# Interface variants of an antibody Fv against ribosomal protein L15

The target is ribosomal protein L15 (RP-L18e, RPL18) from Nitrososphaerota.

Target sequence: MTFNDYQIESIKRVARKTHAKVWTNIVKKLEHDHEINVGNLSRVTKTGDVIAVPGKVLGAGVIEHSITIGAVSFSETAKVKIKNAGGTVMLIEKLVETNPDGKGVKIFVG

Starting Fv, numbered sequentially along each chain: VH: EVQLVQSGAEVKKPGASVKVSCKASGYTFTDYVMHWVRQAPGQGLEWIGGEFPLTGVTKYRQKFQGRVTMTADTSTSTVYMELSSLRSEDTAVYYCAREKSLRSRRVHRPWLDVWGQGTLVTVSS VL: DVQVTQSPSSLSASVGDRVTITCRSSQSIIDDDGYNYLSWYLHKPGKAPQLLIYEASNRESGVPDRFSGSGSGTDFTLTISSLQPEDFATYYCMQSYTLPYTFGQGTKVEIK

Modelled complex:
């Protein structure tokens, strides 16, 4: 059990409807643990990027540009840092709902 | 602060339907699965099903499949459970309960942390 | 489906007694990281069920420390170290390892 049945099914439903490879890939990656720090995200993202992390976002490092990011979970430090940089945090299920075709969404696993 | 407030008691005849509501407050409604659990007189607790308000995904216990419908209205932070083709054995107190979990990197570990006050549904001729 | 069975079905006790309730699952409900998918609830007639213990041994906020949970895998125990008047109720374990979630049949704790 890597993710509960409701949340996985929510993502799978969108992947089936839209045929978006990004969401199919997210479902596969949720089979394993992933972590990424905000500092790592800062190095690989730019202002305005829409990011999917199939894992936990941790608070080490610095991010000073805005991103929209959906993840399985966030540390409190990570949420604060991303929001202070003008970004938006959400559960990955919400990101899938608001970006069903996956266009422009980048996946990072750490 | 987190509260689940359910609709009032219902009396129904066999063959009818009932729709019980559960209004949530004090938390982000769409972040948590809501479950329904019932207790018939002299019996233990029985899980009926759950619904994820963010996406509308439902899972039902097999014995209720085809008779139960769970829905959510995110504008009012309210979940509903409708049970159709009522029988006398459906007489019970029906509870909504919020699923809490530790969302780890790969594991979801749920329990039912907040419960509604219960709604008595009586099915009698 | 995973079944959970409680023992005893009922017991009589006095205020101050130590009470032990067991819950046994039909299969292991521990994950690869060592977490147990078992929770304990207290239920009084006319009231909402109340969460006492989650993940087999973690006490919910606001629950008195006389309540403790232990066990792993298939065998779990709820202990009330010194029974108080407000503790006369029915106690349920629930497994949440897989759907459907299932409850034990309950243990009624009555005044002796």
């Amino acid at each position: 059990m890597t993710f509960n049945d409701y949340q996985i099914e929510s993502i799978k439903r969108v992947a089936r409807k839209t045929h978006a490879k990004v969401w199919t890939n997210i479902v596969k990656k949720l089979e394993h643990d992933h972590e990424i720090n905000v500092g790592n995200l800062s190095r690989v993202t730019k202002t305005g990027d829409v990011i999917a992390v199939p894992g936990k976002v941790l608070g080490a490092g610095v991010i000073e540009h805005s991103i929209t990011i959906g993840a399985v979970s966030f540390s409190e430090t990570a949420k604060v840092k991303i929001k202070n940089a003008g970004g938006t945090v959400m559960l990955i299920e919400k990101l899938v709902e608001t970006n069903p075709d996956g266009k422009g969404v980048k996946i990072f696993v750490g | 602060e987190v509260q689940l407030v359910q609709s009032g008691a219902e009396v129904k005849k066999p063959g009818a339907s009932v729709k019980v509501s559960c209004k949530a407050s004090g938390y982000t409604f769409t972040d948590y699965v809501m479950h329904w659990v019932r207790q018939a007189p002299g019996q233990g607790l029985e899980w009926i099903g759950g619904e994820f308000p963010l996406t509308g995904v439902t899972k039902y216990r097999q014995k209720f499949q085809g008779r139960v419908t769970m829905t959510a209205d995110t504008s009012t932070s309210t979940v509903y459970m409708e049970l159709s083709s009522l029988r006398s054995e459906d007489t019970a107190v029906y509870y909504c309960a919020r699923e809490k979990s530790l969302r780890s990197r790969r594991v979801h570990r749920p329990w039912l942390d907040v419960w509604g006050q219960g709604t008595l549904v009586t099915v009698s001729s | 489906d995973v079944q959970v069975t409680q023992s005893p079905s009922s017991l009589s006790a006095s205020v101050g007694d130590r009470v032990t309730i067991t819950c046994r699952s039909s299969q292991s409900i521990i994950d690869d990281d060592g977490y147990n998918y078992l929770s304990w609830y207290l239920h009084k007639p006319g009231k909402a069920p109340q969460l006492l213990i989650y993940e087999a041994s973690n006490r919910e906020s606001g629950v008195p420390d006389r309540f403790s949970g232990s066990g792993s895998g298939t065998d779990f125990t709820l202990t009330i170290s010194s029974l108080q008047p407000e503790d006369f109720a029915t106690y349920y374990c629930m497994q949440s390892y897989t759907l459907p979630y299932t409850f034990g049949q309950g243990t009624k704790v009555e005044i002796k």

All structures and binding effects reported here are computed predictions, not measurements.

## 1. Heavy Arg103His

When introduced into the starting Fv, heavy Arg103His is predicted to impair binding severely. In the parent, this CDR-H3 arginine forms a salt bridge with target Glu93, lies against Leu91 and hydrogen-bonds to Ser73 and the Val72 backbone. The variant has no reliable pose, but a shorter, mostly neutral histidine probably cannot span that site. The swap is dropped.

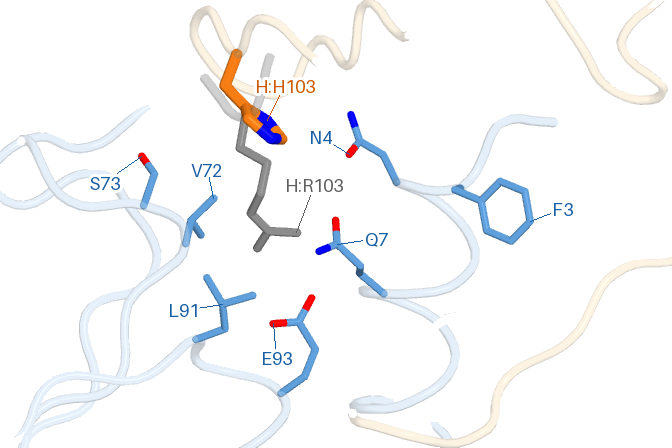
Heavy Arg103His near target Val72, Ser73, Leu91 and Glu93, with the old side chain gray, the new one orange and target residues blue. Here and below, any dashes link polar atoms that lie close in one sampled model; some don't hold up in repeat predictions, and the text doesn't count them.

## 2. Heavy Gly50Pro, Glu51Arg and Leu54Val

The combined heavy Gly50Pro, Glu51Arg and Leu54Val change greatly hurts predicted binding. In the parent's CDR-H2, the Gly50 backbone hydrogen-bonds to target Tyr6, Glu51 grazes that tyrosine, and Leu54 rests on target Glu93 and Lys94. Proline could distort the bonding backbone, but the variant's placement is uncertain and no single swap can be blamed. The parent stays.

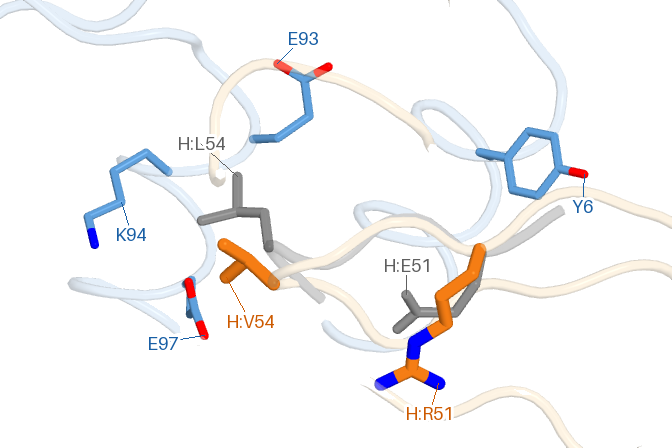
Heavy Leu54Val and Glu51Arg, overlaid on the parent's pose, with target Tyr6, Glu93 and Lys94.

## 3. Heavy Phe52Asn and Leu54Met

This step evaluates heavy Phe52Asn with Leu54Met, and the result is modelled as a far looser binder than the parent. Heavy Phe52 originally fits against target Tyr6, Gln7 and Glu93, beside the heavy Leu54 contact. No dependable pose emerges. Losing the aromatic surface is a plausible cause, although the methionine may contribute, and neither swap is kept.

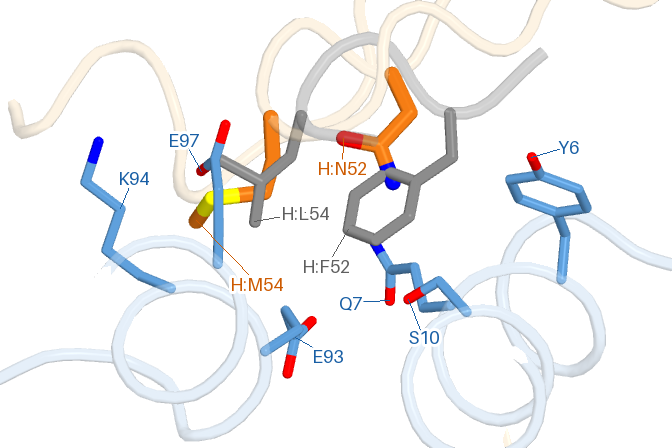
Heavy Phe52Asn and Leu54Met with target Tyr6, Gln7, Glu93 and Lys94.

## 4. Heavy Val57Glu, Arg105Phe and His108Trp

Introduced together, heavy Val57Glu, Arg105Phe and His108Trp are expected to impair binding sharply. In the parent, Val57 touches target Tyr6, Glu9 and Ser10, Arg105 pairs with target Glu35, and His108 meets target Asn4. The new contacts are unresolved, but adding a negative charge and removing a positive one may suit these acidic surroundings poorly. The parent is retained.

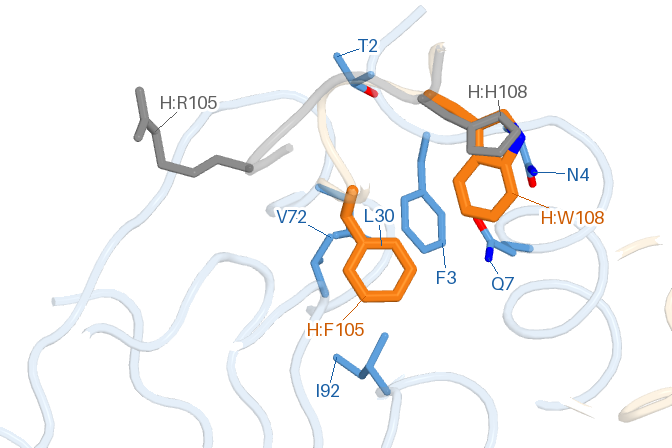
Heavy Arg105Phe and His108Trp, overlaid on the parent's pose, with target Thr2, Phe3, Asn4 and Val72.

## 5. Heavy Phe52Trp and Arg105Tyr

The heavy Phe52Trp and Arg105Tyr pair hurts predicted binding. It enlarges the ring beside target Tyr6 and removes the charge that paired with target Glu35. Either crowding or the missing salt bridge could be responsible, and the model cannot place the variant securely. Both swaps are discarded.

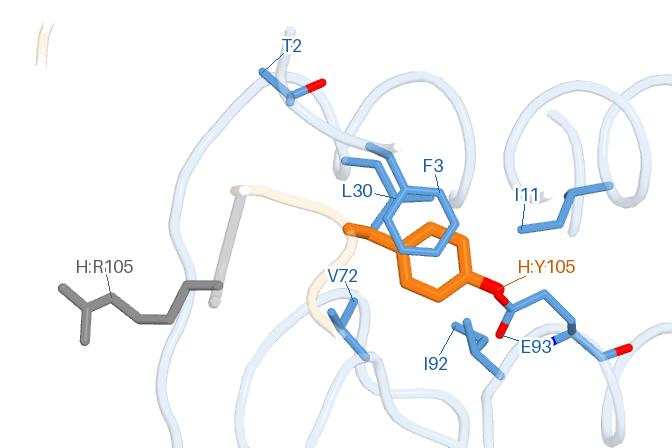
Heavy Arg105Tyr, overlaid on the parent's pose, with target Phe3, Leu30, Val72 and Ile92.

## 6. Heavy Arg103Gly

Heavy Arg103Gly gives a predicted looser binder than the parent. Glycine has no side chain to reach target Glu93 or Leu91, and the variant's pose is uncertain. The penalty is smaller than with histidine, for reasons the contacts do not reveal. Both results suggest that arginine's length and charge matter here, and it stays.

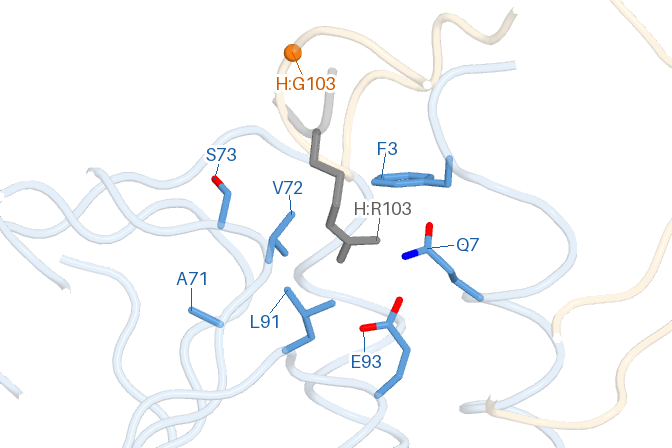
Heavy Arg103Gly with target Val72, Ser73, Leu91 and Glu93.

## 7. Heavy Val33Tyr and Glu51Ile, light Leu99Val

In this binder, heavy Val33Tyr and Glu51Ile with light Leu99Val strongly impair computed binding. In the parent, heavy Val33 sits against target Tyr6, which heavy Glu51 only brushes, and light Leu99 contacts target Asp5. A bulky ring may crowd target Tyr6, but without a trustworthy pose or separate variants the cause remains open. None is carried forward.

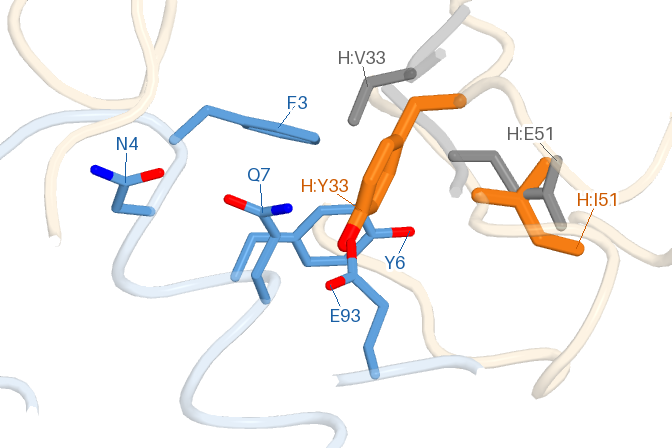
Heavy Val33Tyr and Glu51Ile with target Asn4, Tyr6 and Gln7.

## 8. Heavy Asp31Glu

The heavy Asp31Glu change helps predicted binding. Aspartate at this CDR-H1 position scarcely reaches target Leu91, whereas glutamate packs against it. Heavy Leu54 also gains contact with that leucine, while heavy Glu99 loses its hydrogen bond to target Asn4. The extra methylene probably supplies useful reach without altering charge. This variant becomes the parent.

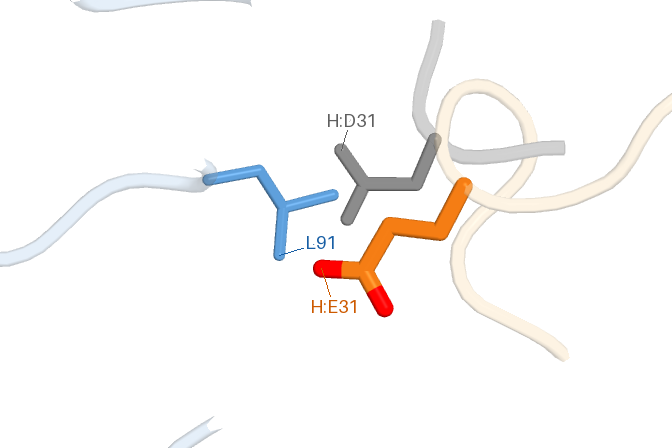
Heavy Asp31Glu beside target Leu91.

## 9. Heavy Gly56Asp and Arg106Asn

Heavy Gly56Asp and Arg106Asn are evaluated together, and the result is a predicted tighter binder than the parent. Heavy Arg106, salt-bridged to target Asp33 in the starting design, only skims the target in the current parent. Asn106 nestles against target Leu30 and His32, hydrogen-bonds to the His32 and Pro54 backbones, and bonds through its own backbone to Asp33.

Heavy position 56 stays in marginal contact with target Arg13. The contacts point toward the compact amide at 106, but neither swap is tested alone. Both pass into the new parent.

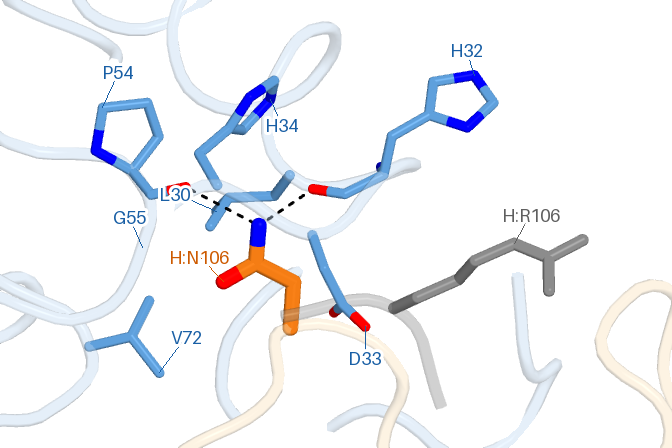
Heavy Arg106Asn with target Leu30, His32, Asp33 and Pro54.

## 10. Heavy Ser104Gly, Asn106Arg and His108Lys

When introduced into CDR-H3, heavy Ser104Gly, Asn106Arg and His108Lys greatly improve predicted binding. Where Ser104 and His108 made only glancing contact, Gly104 and Lys108 form backbone hydrogen bonds to target Ser73 and Asn4, respectively. The restored Arg106 trades the asparagine's contacts for packing against target Met1 and Phe3 and a salt bridge with Asp33.

Elsewhere, heavy Phe52 gains contact with target Gln7, heavy Arg105 meets target Glu35, and the heavy Lys59 backbone bonds to target Tyr6. The loop may settle differently as a whole, which would explain why arginine now engages where it previously skimmed. The swaps share the credit and define the new parent.

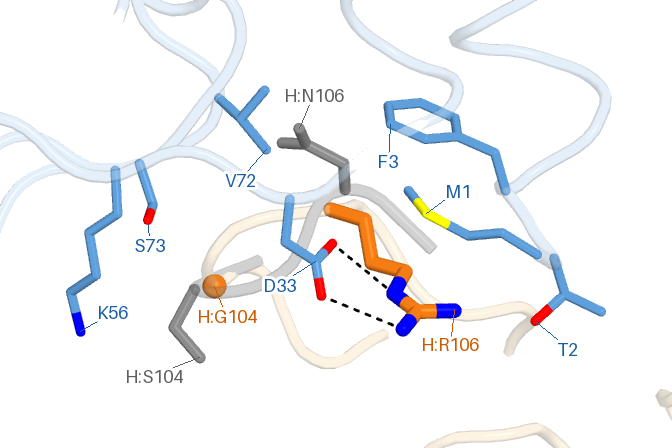
Heavy Asn106Arg and Ser104Gly with target Met1, Phe3, Asp33 and Ser73.

## 11. Heavy Leu54Tyr

The heavy Leu54Tyr change badly hurts modelled binding. Tyrosine keeps the leucine's contacts with target Glu93 and Lys94 and adds Leu91, so the contacts do not explain the loss. Touching more of the target need not mean a better fit, and leucine is retained.

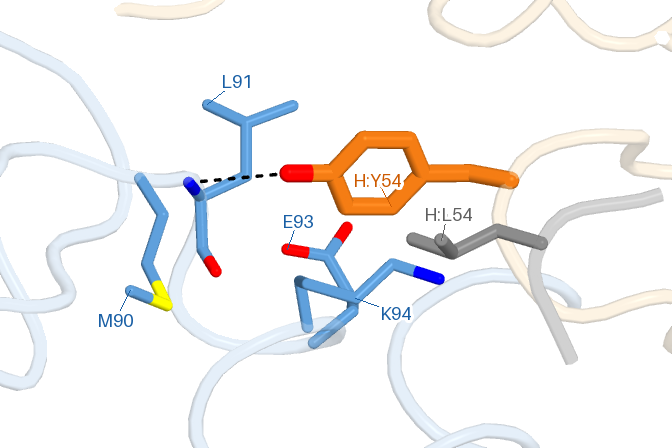
Heavy Leu54Tyr with target Met90, Leu91, Glu93 and Lys94.

## 12. Heavy Lys59Arg

With heavy Lys59Arg, the Fv is predicted to bind about as tightly as the parent. At this CDR-H2 position, arginine preserves the backbone hydrogen bond to target Tyr6 and the packing against Tyr6 and Glu9. It gains a salt bridge with target Glu9 but loses contact with Asp5, and these effects may cancel. Lysine stays.

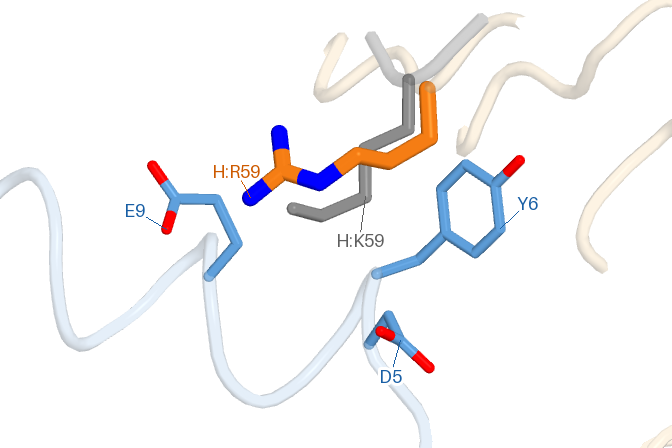
Heavy Lys59Arg with target Asp5, Tyr6 and Glu9.

## 13. Light Asp31Leu

Placed in CDR-L1, light Asp31Leu is expected to impair binding severely. The aspartate hydrogen-bonds to target Thr2, whereas leucine finds no stable contact. Heavy Gly104 also loses its bond to target Ser73, heavy Arg105 its salt bridge with target Asp33, and heavy Arg106 its contact with target Met1. This polar light-chain contact may therefore help hold CDR-H3 in position. The swap is rejected.

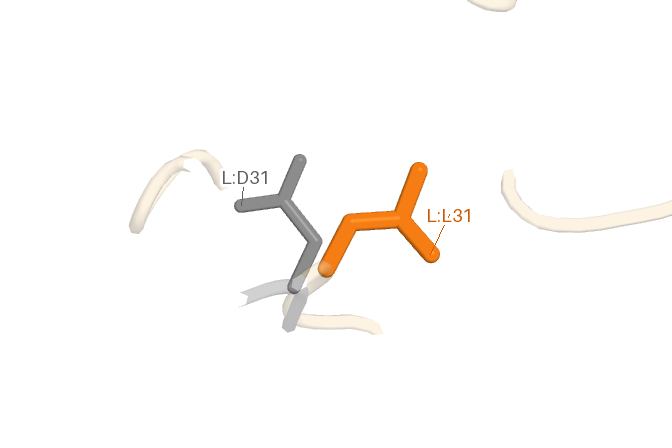
Light Asp31Leu, with the parent overlaid on the new pose and no target residue near enough to draw.

## 14. Heavy Gly50Leu and Arg105Pro, light Asp33Phe

The combination of heavy Gly50Leu and Arg105Pro with light Asp33Phe greatly hurts predicted binding. In the parent, heavy Gly50 bonds to target Tyr6, heavy Arg105 lies along target Asp33, His34 and Glu35, and light Asp33 sits near the like-charged target Asp33. The variant cannot be placed reliably. Any relief of repulsion may be outweighed by added bulk at heavy 50 or a rigid, uncharged proline at heavy 105. The parent stands.

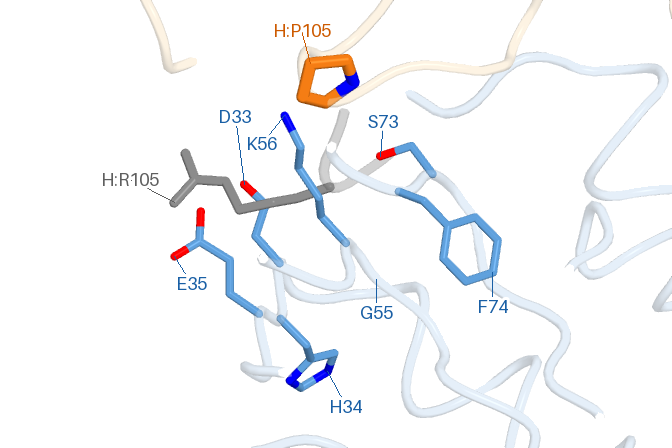
Heavy Arg105Pro, overlaid on the parent's pose, with target Asp33, His34 and Glu35.

## Final design and target preferences

The best design comes from step 10 and is predicted to bind far better than the start, from which it differs by heavy Asp31Glu, Gly56Asp, Ser104Gly and His108Lys.

Final Fv: VH: EVQLVQSGAEVKKPGASVKVSCKASGYTFTEYVMHWVRQAPGQGLEWIGGEFPLTDVTKYRQKFQGRVTMTADTSTSTVYMELSSLRSEDTAVYYCAREKSLRGRRVKRPWLDVWGQGTLVTVSS VL: DVQVTQSPSSLSASVGDRVTITCRSSQSIIDDDGYNYLSWYLHKPGKAPQLLIYEASNRESGVPDRFSGSGSGTDFTLTISSLQPEDFATYYCMQSYTLPYTFGQGTKVEIK

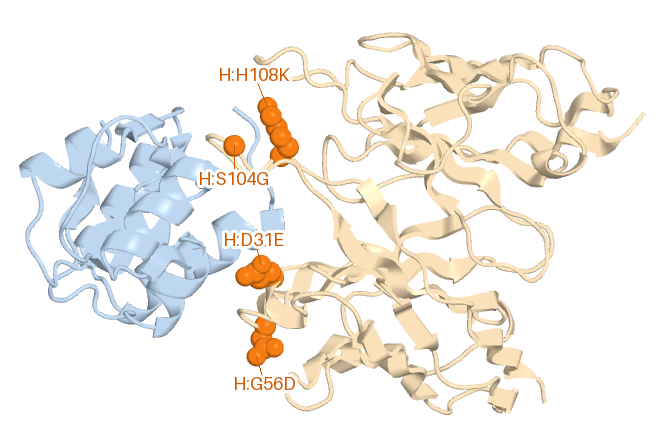
The final complex, with the target pale blue, the binder pale orange and side chains that differ from the start as orange spheres.

The predictions favor a close fit around target Tyr6, built from heavy Val33, His35, Gly50, Phe52, Val57 and Lys59, with arginine an equal alternative at 59. Near target Leu91, Glu93 and Lys94, they favor glutamate's reach at heavy 31, leucine over tyrosine at heavy 54, and a long, cationic arginine at heavy 103.

In CDR-H3, the preferred combination is glycine at 104, arginines at 105 and 106 facing target Asp33, and lysine at 108. Heavy Val107 and Arg109 engage the target's N-terminal segment, where light Asp31 and Tyr37 supply hydrogen bonds to target Thr2.

Single swaps argue against shortening heavy Arg103, placing tyrosine at heavy 54 or replacing light Asp31 with a nonpolar leucine. Less certainly, because these changes appear only in combinations, the predictions disfavor extra bulk around target Tyr6, loss of the ring at heavy 52 and loss of the positive charge at heavy 105.